# Side-chain replacements in a nanobody against a bacterial nucleotidyl transferase domain

The surface covered by the nanobody combined an acidic patch, a group of exposed hydrophobic side chains, and a serine-containing loop leading into a helix. It belonged to a bacterial polymerase nucleotidyl transferase domain-containing protein. All structures and binding outcomes described here were computed predictions, not experimental measurements.

Target sequence: MVDESIVTVVRQYLQTLVERGIPVRYGVIFGSQASGHPNTWSDIDLLVVSPRFDYERRREDVNLLWHIAARTDSRIEPIAVGQRQFEEDDSSAIIEIARREGQKIPLAD

Starting nanobody (VHH) sequence: EVQLVESGGGLVQPGRSLTLSCAASGFTGEPKGEGWYRQAPGKQRELVAAIIYDRPYYADSVKGRFTISRDNAKNSIYLQMNSLRPEDTALYYCARFYVSRLEGNEQYWGQGTQVTVSS

Computed backbone of the complex, before any changes:
């Protein structure tokens, strides 16, 4: 279970991306929550799921993902993932593990 | 000129063990994850085991029998496969995942090593 303060900052991050023109469907937090370090999180591994990423990953979109991460919480390490890719891709261990064990973060209402 | 080379496959009897190796060369930087997939004839490729950061993950079908490990000095990962069964027969692939500010997500594959479990 991901800490509520992390969920809050990730939701803020995803909302900012939407405001900047990335049609984000949801985020998925995984990875760093299993590190076993009792008082420190080194990274927030975050899939940014959007149908835009099923068709192309433009360099300016990738740059924006990282730029907003740095301004919101520099622990965020965003990974651009297509919506169909997240639902169906069997070729990526990161996506497979996030699908099985990650916490989906919907956008705020 | 990045390369992943698997080795250690072969024909073994049920109940026996094998160790697969995957040597990486030509890569720069640390991968986000690395691991093993397998594909049996007529089936979809499936994840067997992976290390994401320092945490291992396993498919339910191999949990308790297989162990993934990493040797950073040799830039290699290994899959220890114990108590092998005929259903473990497959072509086993090594894979690496990278995330970067420039290239985004990148995944690399080896060519595979065959494991056949038969009496």
């Amino acid at each position: 279970m991901v800490d509520e303060s992390i969920v809050t900052v990730v939701r803020q991050y995803l909302q900012t991306l939407v405001e900047r023109g990335i049609p984000v469907r949801y985020g998925v937090i995984f990875g760093s929550q299993a590190s076993g370090h009792p008082n420190t999180w080194s990274d927030i591994d975050l899939l940014v799921v959007s149908p835009r990423f099923d068709y192309e990953r433009r360099r300016e979109d990738v740059n924006l993902l990282w730029h907003i991460a740095a301004r919101t919480d520099s622990r965020i390490e965003p990974i651009a993932v297509g919506q169909r890719q997240f639902e169906e891709d069997d070729s990526s261990a990161i996506i497979e593990i996030a699908r099985r064990e990650g916490q989906k973060i919907p956008l705020a209402d | 000129e990045v390369q992943l080379v698997e080795s250690g496959g072969g024909l073994v009897q049920p109940g026996r063990s094998l160790t697969l190796s995957c040597a990486a060369s030509g890569f720069t930087g640390e991968p986000k994850g690395e691991g093993w997939y397998r594909q049996a004839p007529g089936k979809q490729r499936e994840l067997v085991a992976a290390i994401i950061y320092d945490r291992p993950y396993y498919a339910d079908s191999v949990k308790g029998r297989f162990t993934i490990s990493r040797d950073n000095a040799k830039n290699s990962i290994y899959l220890q496969m114990n108590s092998l069964r005929p259903e473990d027969t497959a072509l086993y692939y090594c894979a690496r995942f990278y995330v970067s500010r420039l290239e985004g997500n990148e995944q690399y594959w080896g060519q595979g090593t065959q494991v056949t479990v038969s009496s």

Residues were numbered sequentially along each chain, without an antibody scheme. In the starting model, binder Lys32 and Tyr53 engaged the target's acidic Asp45 and Glu77, while binder Val99 and Arg101 lay against target Ile79 and Trp66. Framework and complementarity-determining region (CDR) residues together covered the target's loop and helix from Ser91 to Glu101. Each mutant was built on and compared with the reference, the best design so far, which was initially the starting nanobody.

## 1. Asparagine 105 to tyrosine

Binder Asn105, in CDR3, hydrogen-bonded to the backbone of target Ala80. Computationally, the binder carrying tyrosine here bound comparably to the reference, which was retained. Tyr105 rested against target Ile79, Ser92 and Ile94 and hydrogen-bonded to Ser92. These contacts may simply have offset the lost backbone bond.

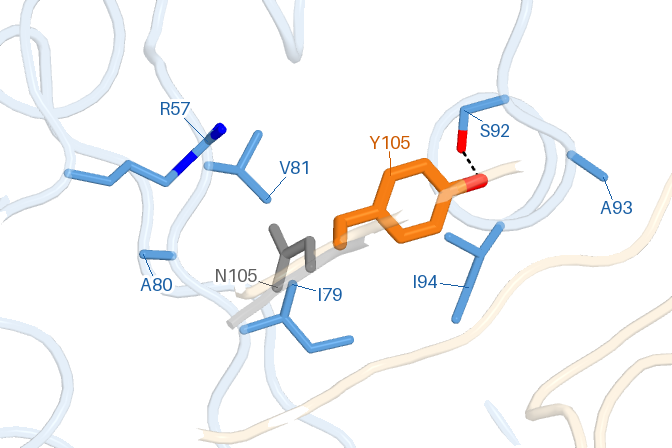
Asparagine 105 to tyrosine, with the old side chain in gray, the new one in orange, and target residues including Ile79, Ala80, Ser92 and Ile94 in blue. Throughout, dashed lines are the polar contacts of just the one model drawn; the text follows the consensus of the predictions, so the two can differ.

## 2. Alanine 50 to serine

Binder Ala50, in CDR2, only grazed target Ala93 and Ile97. The serine mutant was expected to bind less avidly than the reference and was set aside. It could not be placed reliably on the target, so no contacts explained the result, although a hydroxyl may be costly beside these nonpolar side chains.

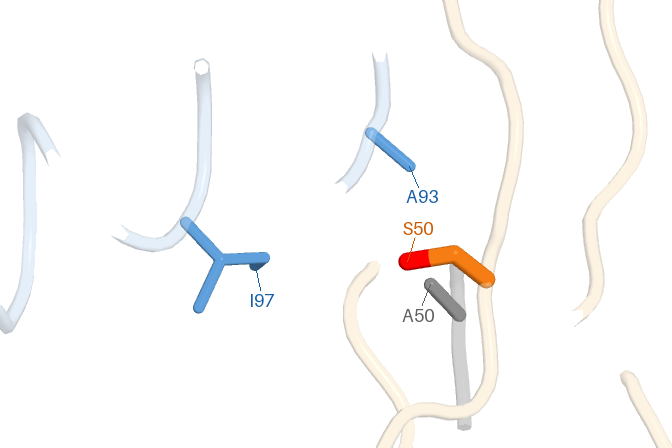
Alanine 50 to serine, with target Ala93 and Ile97.

## 3. Serine 100 to asparagine

Binder Ser100, in CDR3 and in marginal contact with target Val62 and Trp66, was changed to asparagine. The predicted outcome was essentially no change in binding, and the reference stood. Asn100 remained equally peripheral, which probably accounted for its small effect. Elsewhere, binder Tyr53 gained contact with target Phe30.

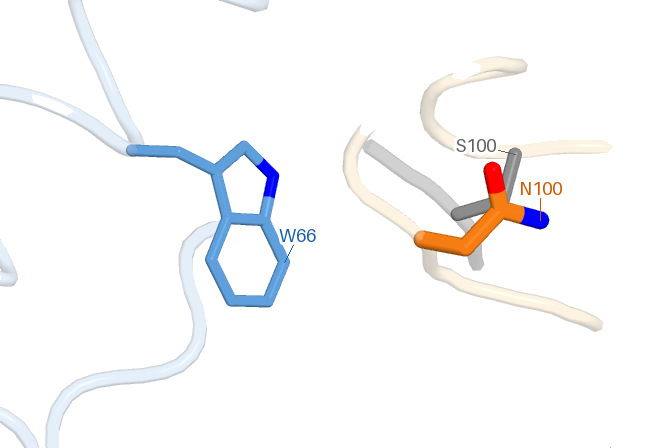
Serine 100 to asparagine, with target Trp66.

## 4. Tyrosine 58 to tryptophan

Binder Tyr58, in CDR2, scarcely reached target Arg100. Replacement with tryptophan left an equally good binder in the prediction and was not kept. The larger ring still only brushed Arg100, and binder Leu47 lost contact with target Glu96. Added aromatic surface apparently had little to engage at this edge.

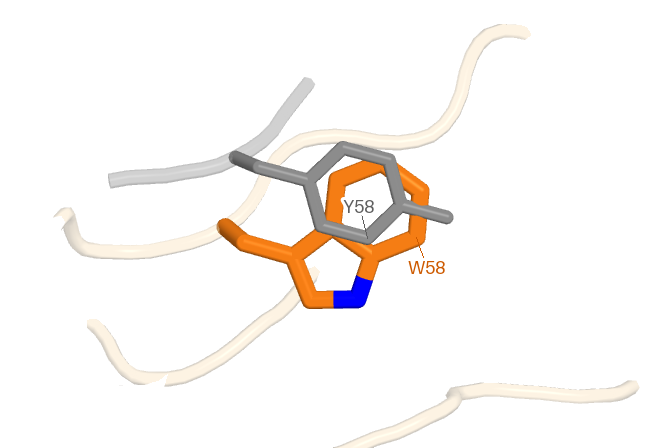
Tyrosine 58 to tryptophan, with no target residue near enough to be drawn.

## 5. Tyrosine 53 to lysine, phenylalanine 97 to lysine and glutamine 107 to phenylalanine

Binder Tyr53, in CDR2, hydrogen-bonded to target Asp45 and Glu77. In CDR3, Phe97 lay against target Ala93 and Ile94, while Gln107 bonded to the backbone of target Ser91 and touched Ser92. Together, the replacements were predicted to weaken binding greatly and were discarded. No dependable arrangement of the complex emerged, and the loss could not be assigned to any single replacement.

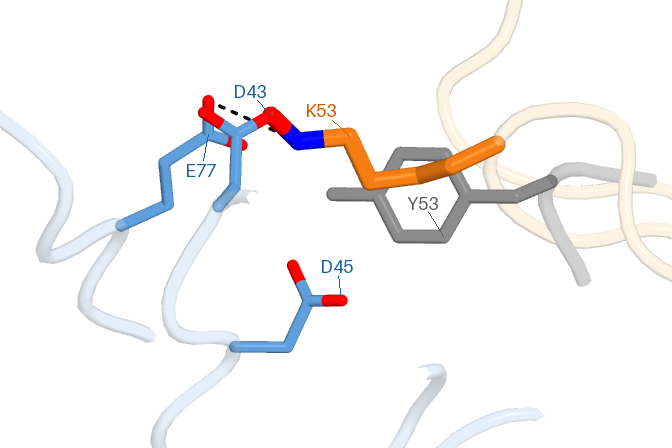
Tyrosine 53 to lysine, with target Asp43, Asp45 and Glu77.

## 6. Glycine 104 to arginine

Binder Gly104, in CDR3, made only glancing contact with target Val62. Computationally, the arginine mutant compared unfavorably with the reference, so glycine stayed. Its placement was too uncertain for contacts to be read. The loop may have needed glycine's flexibility or lacked room for a long, charged side chain.

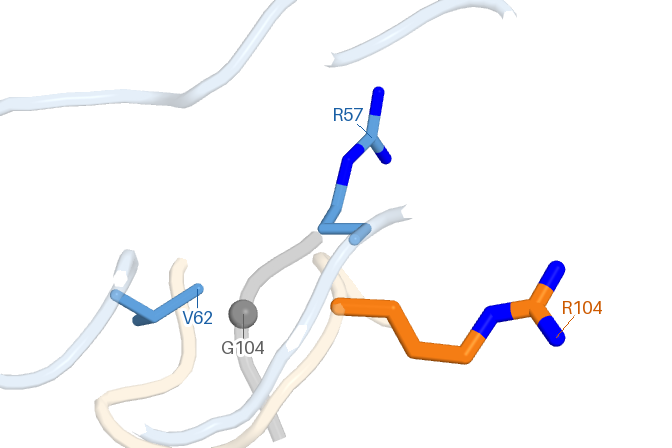
Glycine 104 to arginine, with target Arg57 and Val62.

## 7. Phenylalanine 97 to glutamate

Binder Phe97 rested on target Ala93 and Ile94, at the start of a helix. The binder with glutamate here was expected to bind more avidly and became the reference.

Glu97 kept contact with both residues, hydrogen-bonded to their backbones, and also bonded to target Ser92. The first turn of a helix exposes backbone NH groups that lack partners within the helix, so the carboxylate probably helped by capping them, which a phenyl ring cannot do. Among several shifts elsewhere, binder Asn105 lost its bond to target Ala80.

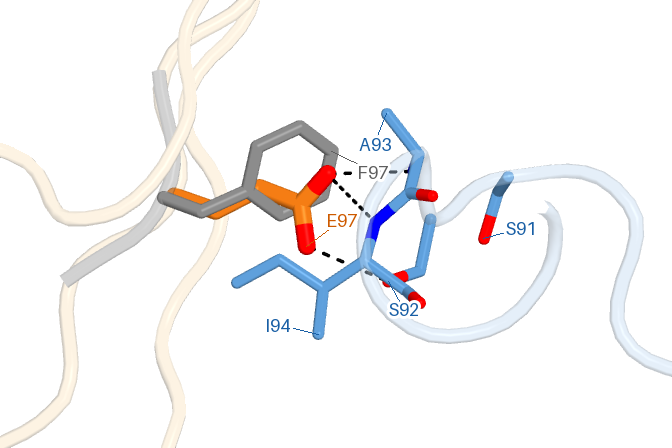
Phenylalanine 97 to glutamate, with target Ser91, Ser92, Ala93 and Ile94.

## 8. Glutamate 97 to leucine

Binder Glu97, hydrogen-bonded to target Ser92 and the backbone of Ala93 and Ile94, was changed to leucine. The predicted outcome was a decline in binding, and glutamate was retained. Leu97 touched target Ile94 but made none of those bonds, suggesting that hydrophobic contact could not substitute for the helix cap.

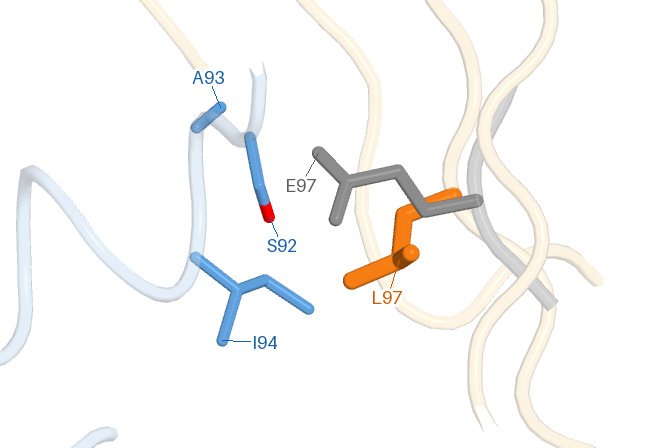
Glutamate 97 to leucine, with target Ser92, Ala93 and Ile94.

## 9. Asparagine 105 to tyrosine alongside Glu97

In the reference containing Glu97, binder Asn105 lay against target Ile79. Replacement with tyrosine left a much stronger predicted binder, which became the reference. Tyr105 kept the Ile79 contact and hydrogen-bonded to target Ser92, while binder Lys32 and Ile52 gained contacts with target Ile94 and Ile97, respectively.

The same replacement had been neutral in mutant 1, so its value depended on binder position 97. One possible reason was that asparagine had already lost its bond to target Ala80, leaving tyrosine less to compensate for.

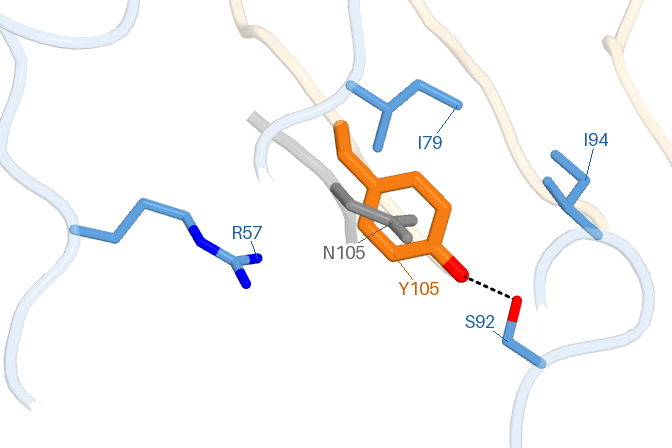
Asparagine 105 to tyrosine, with target Arg57, Ile79, Ser92 and Ile94.

## 10. Serine 100 to methionine

Binder Ser100 now formed a hydrogen bond through its backbone to target Trp66. Methionine was predicted to weaken binding and was not adopted. The bond disappeared, and Met100 only skimmed Trp66. Because the bond involved the main chain, the longer side chain may have acted indirectly, by shifting the loop.

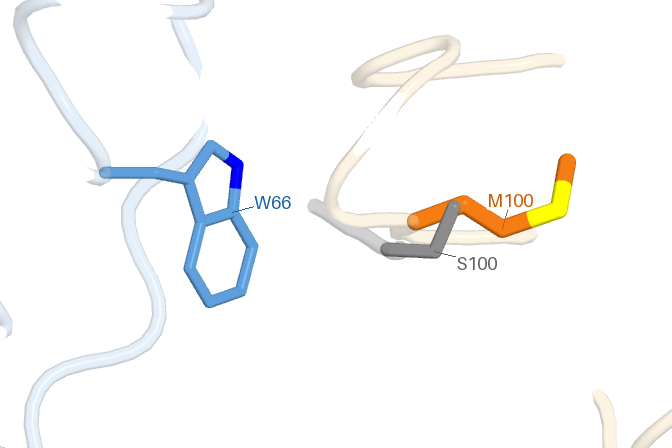
Serine 100 to methionine, with target Trp66.

## 11. Tyrosine 53 to asparagine

Binder Tyr53 sat against target Gly31 and Asp45 and hydrogen-bonded to the latter. Computationally, the asparagine mutant compared favorably with the reference and replaced it. Asn53 preserved the hydrogen bond, and binder Lys32 gained close contact with Asp45. A smaller side chain may have given that lysine better access to the acidic patch.

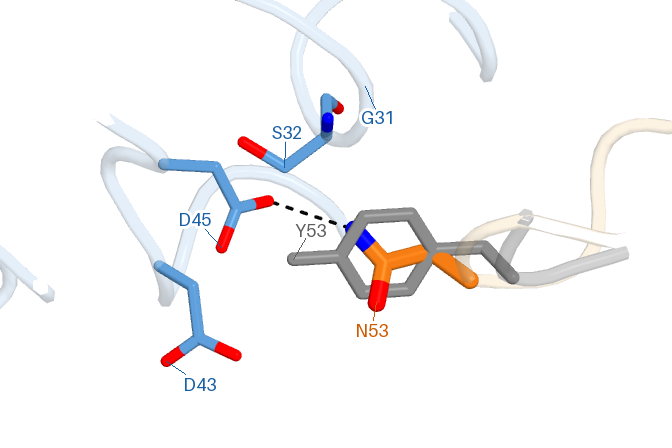
Tyrosine 53 to asparagine, with target Gly31, Ser32, Asp43 and Asp45.

## 12. Arginine 55 to leucine

Binder Arg55, in CDR2, formed a salt bridge with target Glu101. The leucine mutant was expected to bind about as avidly as the reference, which was kept. Leu55 lost the bridge and only brushed target Ser35. The ion pair probably contributed little, as is common where water competes for both charges.

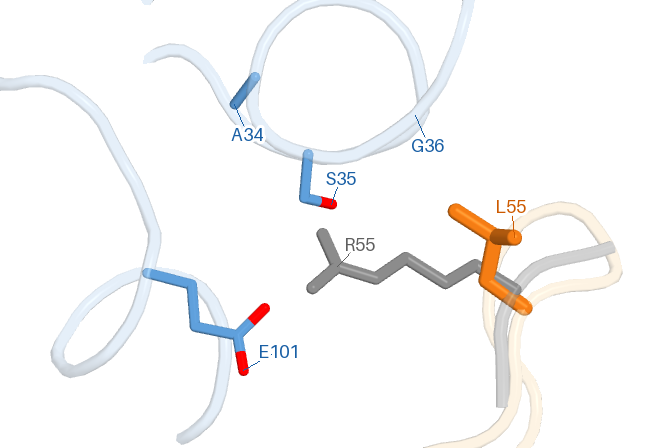
Arginine 55 to leucine, with target Ala34, Ser35, Gly36 and Glu101.

## 13. Isoleucine 52 to leucine

Binder Ile52, a CDR2 residue nestled against target Phe30, Ile94 and Ile97, was changed to leucine. The predicted outcome was no appreciable change, and isoleucine stayed. Leu52 reached Phe30 and Ile97 but not Ile94, and binder Lys32 no longer pressed against target Asp45. This hydrophobic patch appeared to tolerate either branched shape.

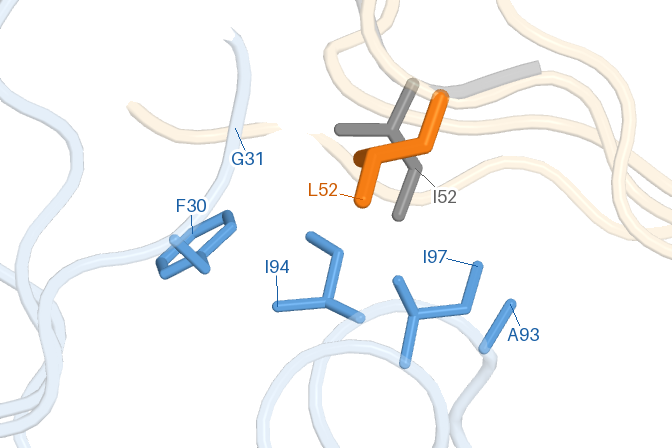
Isoleucine 52 to leucine, with target residues including Phe30, Ile94 and Ile97.

## 14. Glutamate 97 to glycine, glutamate 103 to arginine and glutamine 107 to glutamate

In the binder's CDR3, Glu97 capped the target helix, Glu103 had no persistent partner, and Gln107 bonded to the backbone of target Ser91. The replacements left a far weaker predicted binder and were dropped.

Neither Gly97 nor Arg103 engaged the target steadily, and Glu107 bonded to target Ser92 instead of Ser91. Binder Ile52 lost contact with target Phe30, and binder Leu102 lost its backbone bond to target Arg59. Removal of the cap was a plausible contributor, though this mutant did not isolate it.

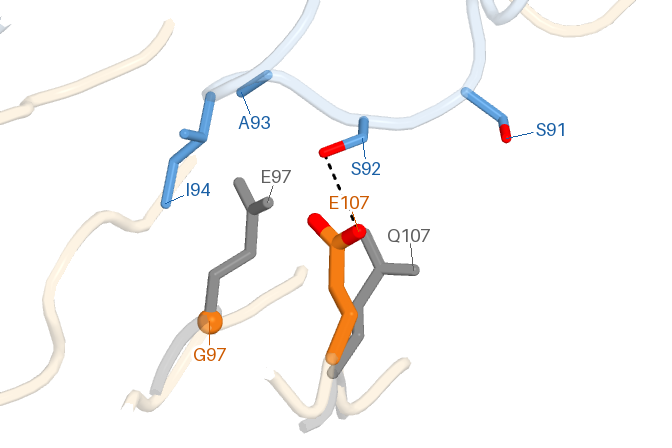
Glutamate 97 to glycine and glutamine 107 to glutamate, with target Ser91, Ser92, Ala93 and Ile94.

## 15. Arginine 55 to glycine

Binder Arg55 still paired with target Glu101 in the reference. Glycine was predicted to leave binding about unchanged and was not carried forward. Gly55 made no lasting target contact. Together with the leucine mutant, this suggested that neither charge nor bulk mattered much here.

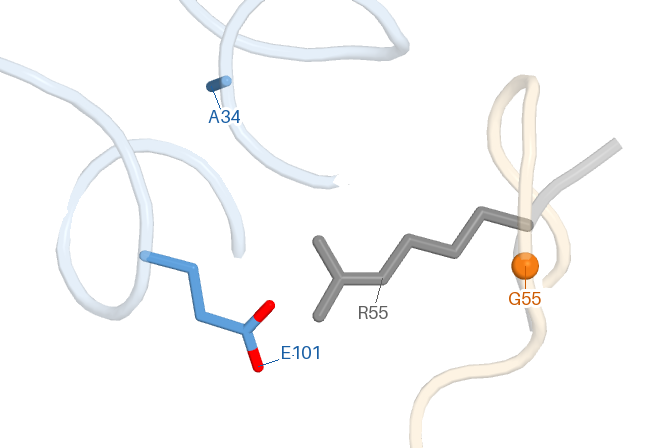
Arginine 55 to glycine, with target Ala34 and Glu101.

## 16. Asparagine 53 to proline, tyrosine 57 to glutamate and leucine 102 to histidine

In the binder's CDR2, Asn53 hydrogen-bonded to target Asp45 and Tyr57 lay on target Ile97. In CDR3, the Leu102 backbone bonded to target Arg59. Computationally, the triple mutant bound more favorably than the reference and took its place.

Pro53 gave up the hydrogen bond and rested on target Gly31. Glu57 kept the Ile97 contact but approached the like charge of target Glu101, and His102 preserved the bond to Arg59. These contacts did not readily explain the gain, and no single replacement could be credited.

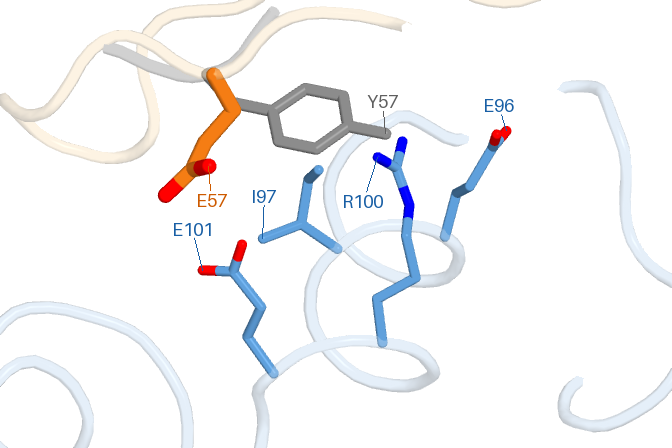
Tyrosine 57 to glutamate, with target Glu96, Ile97, Arg100 and Glu101.

## 17. Glycine 33 to serine, glutamate 97 to glycine and glutamate 103 to aspartate

Binder Gly33, in CDR1, grazed target Ile94, binder Glu97 capped the helix, and binder Glu103 just reached target Arg59. The mutant was expected to bind far less avidly than the reference and was set aside.

Ser33 settled against Ile94, Asp103 formed a salt bridge with Arg59, and binder Arg55 paired with target Glu101. However, Gly97 had no stable contact, and binder Lys32 lost its salt bridge to target Asp43 and its packing against Phe30 and Asp45. The new ion pairs apparently could not offset these losses, although the individual effects remained unresolved.

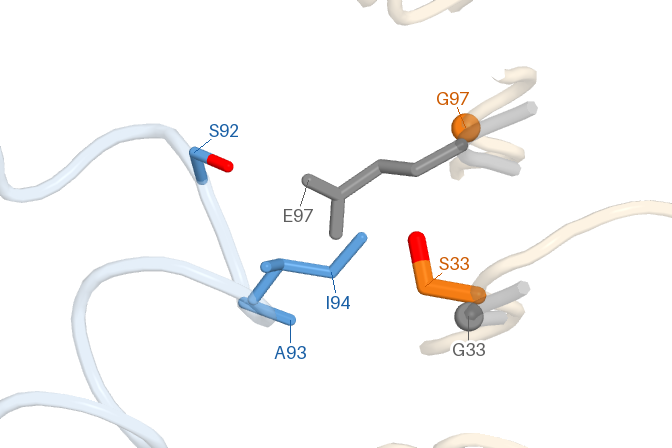
Glutamate 97 to glycine and glycine 33 to serine, with target Ser92, Ala93 and Ile94.

## 18. Glutamate 97 to phenylalanine

Binder Glu97, bonded to target Ser92 and the backbone of Ala93 and Ile94, was changed back to phenylalanine. The predicted outcome was a large decline in binding, and the reference stood. Phe97 touched Ala93 and Ile94 without hydrogen-bonding to them. Binder Tyr105 gained a bond to target Ser92, while binder Tyr37 lost its bond to that residue's backbone. This single replacement again pointed to the value of the carboxylate cap.

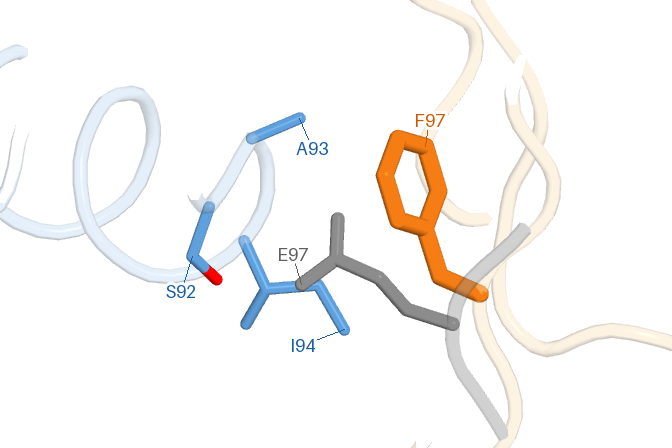
Glutamate 97 to phenylalanine, with target Ser92, Ala93 and Ile94.

## The resulting design and the target's preferences

Mutant 16 was the best design overall and was predicted to bind far better than the starting nanobody. It differed from the start by tyrosine 53 to proline, tyrosine 57 to glutamate, phenylalanine 97 to glutamate, leucine 102 to histidine and asparagine 105 to tyrosine, and its interface was modelled with confidence.

Final sequence: EVQLVESGGGLVQPGRSLTLSCAASGFTGEPKGEGWYRQAPGKQRELVAAIIPDRPEYADSVKGRFTISRDNAKNSIYLQMNSLRPEDTALYYCAREYVSRHEGYEQYWGQGTQVTVSS

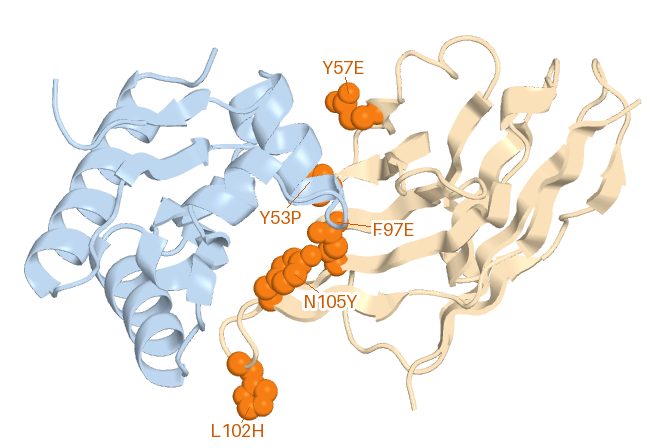
The whole final complex, with the target in pale blue, the binder in pale orange, and side chains that differ from the start as orange spheres.

The predictions most consistently favored glutamate at binder position 97, accepting hydrogen bonds from target Ser92 and the helix backbone at Ala93 and Ile94. With it in place, they favored tyrosine at binder position 105, against target Ile79. Binder Tyr37 and Gln107 supplied further bonds to the nearby target backbone.

At the target's acidic patch of Asp43, Asp45 and Glu77, the final model placed the positive charge of binder Lys32, which was never varied. Beside it, the predictions favored a compact residue at binder position 53: asparagine outperformed tyrosine, and proline was accommodated in combination with other replacements. Aliphatic binder residues Leu47, Ile52 and Val99 covered the hydrophobic surface, with leucine serving equally well at position 52.

The predictions argued against phenylalanine or leucine at binder position 97, and probably glycine, which was tested only in combinations. They also disfavored serine at binder position 50, methionine at 100 and arginine at 104. Binder positions 55 and 58 were indifferent to the replacements tried, and peripheral salt bridges appeared to matter less than satisfying the exposed start of the target helix.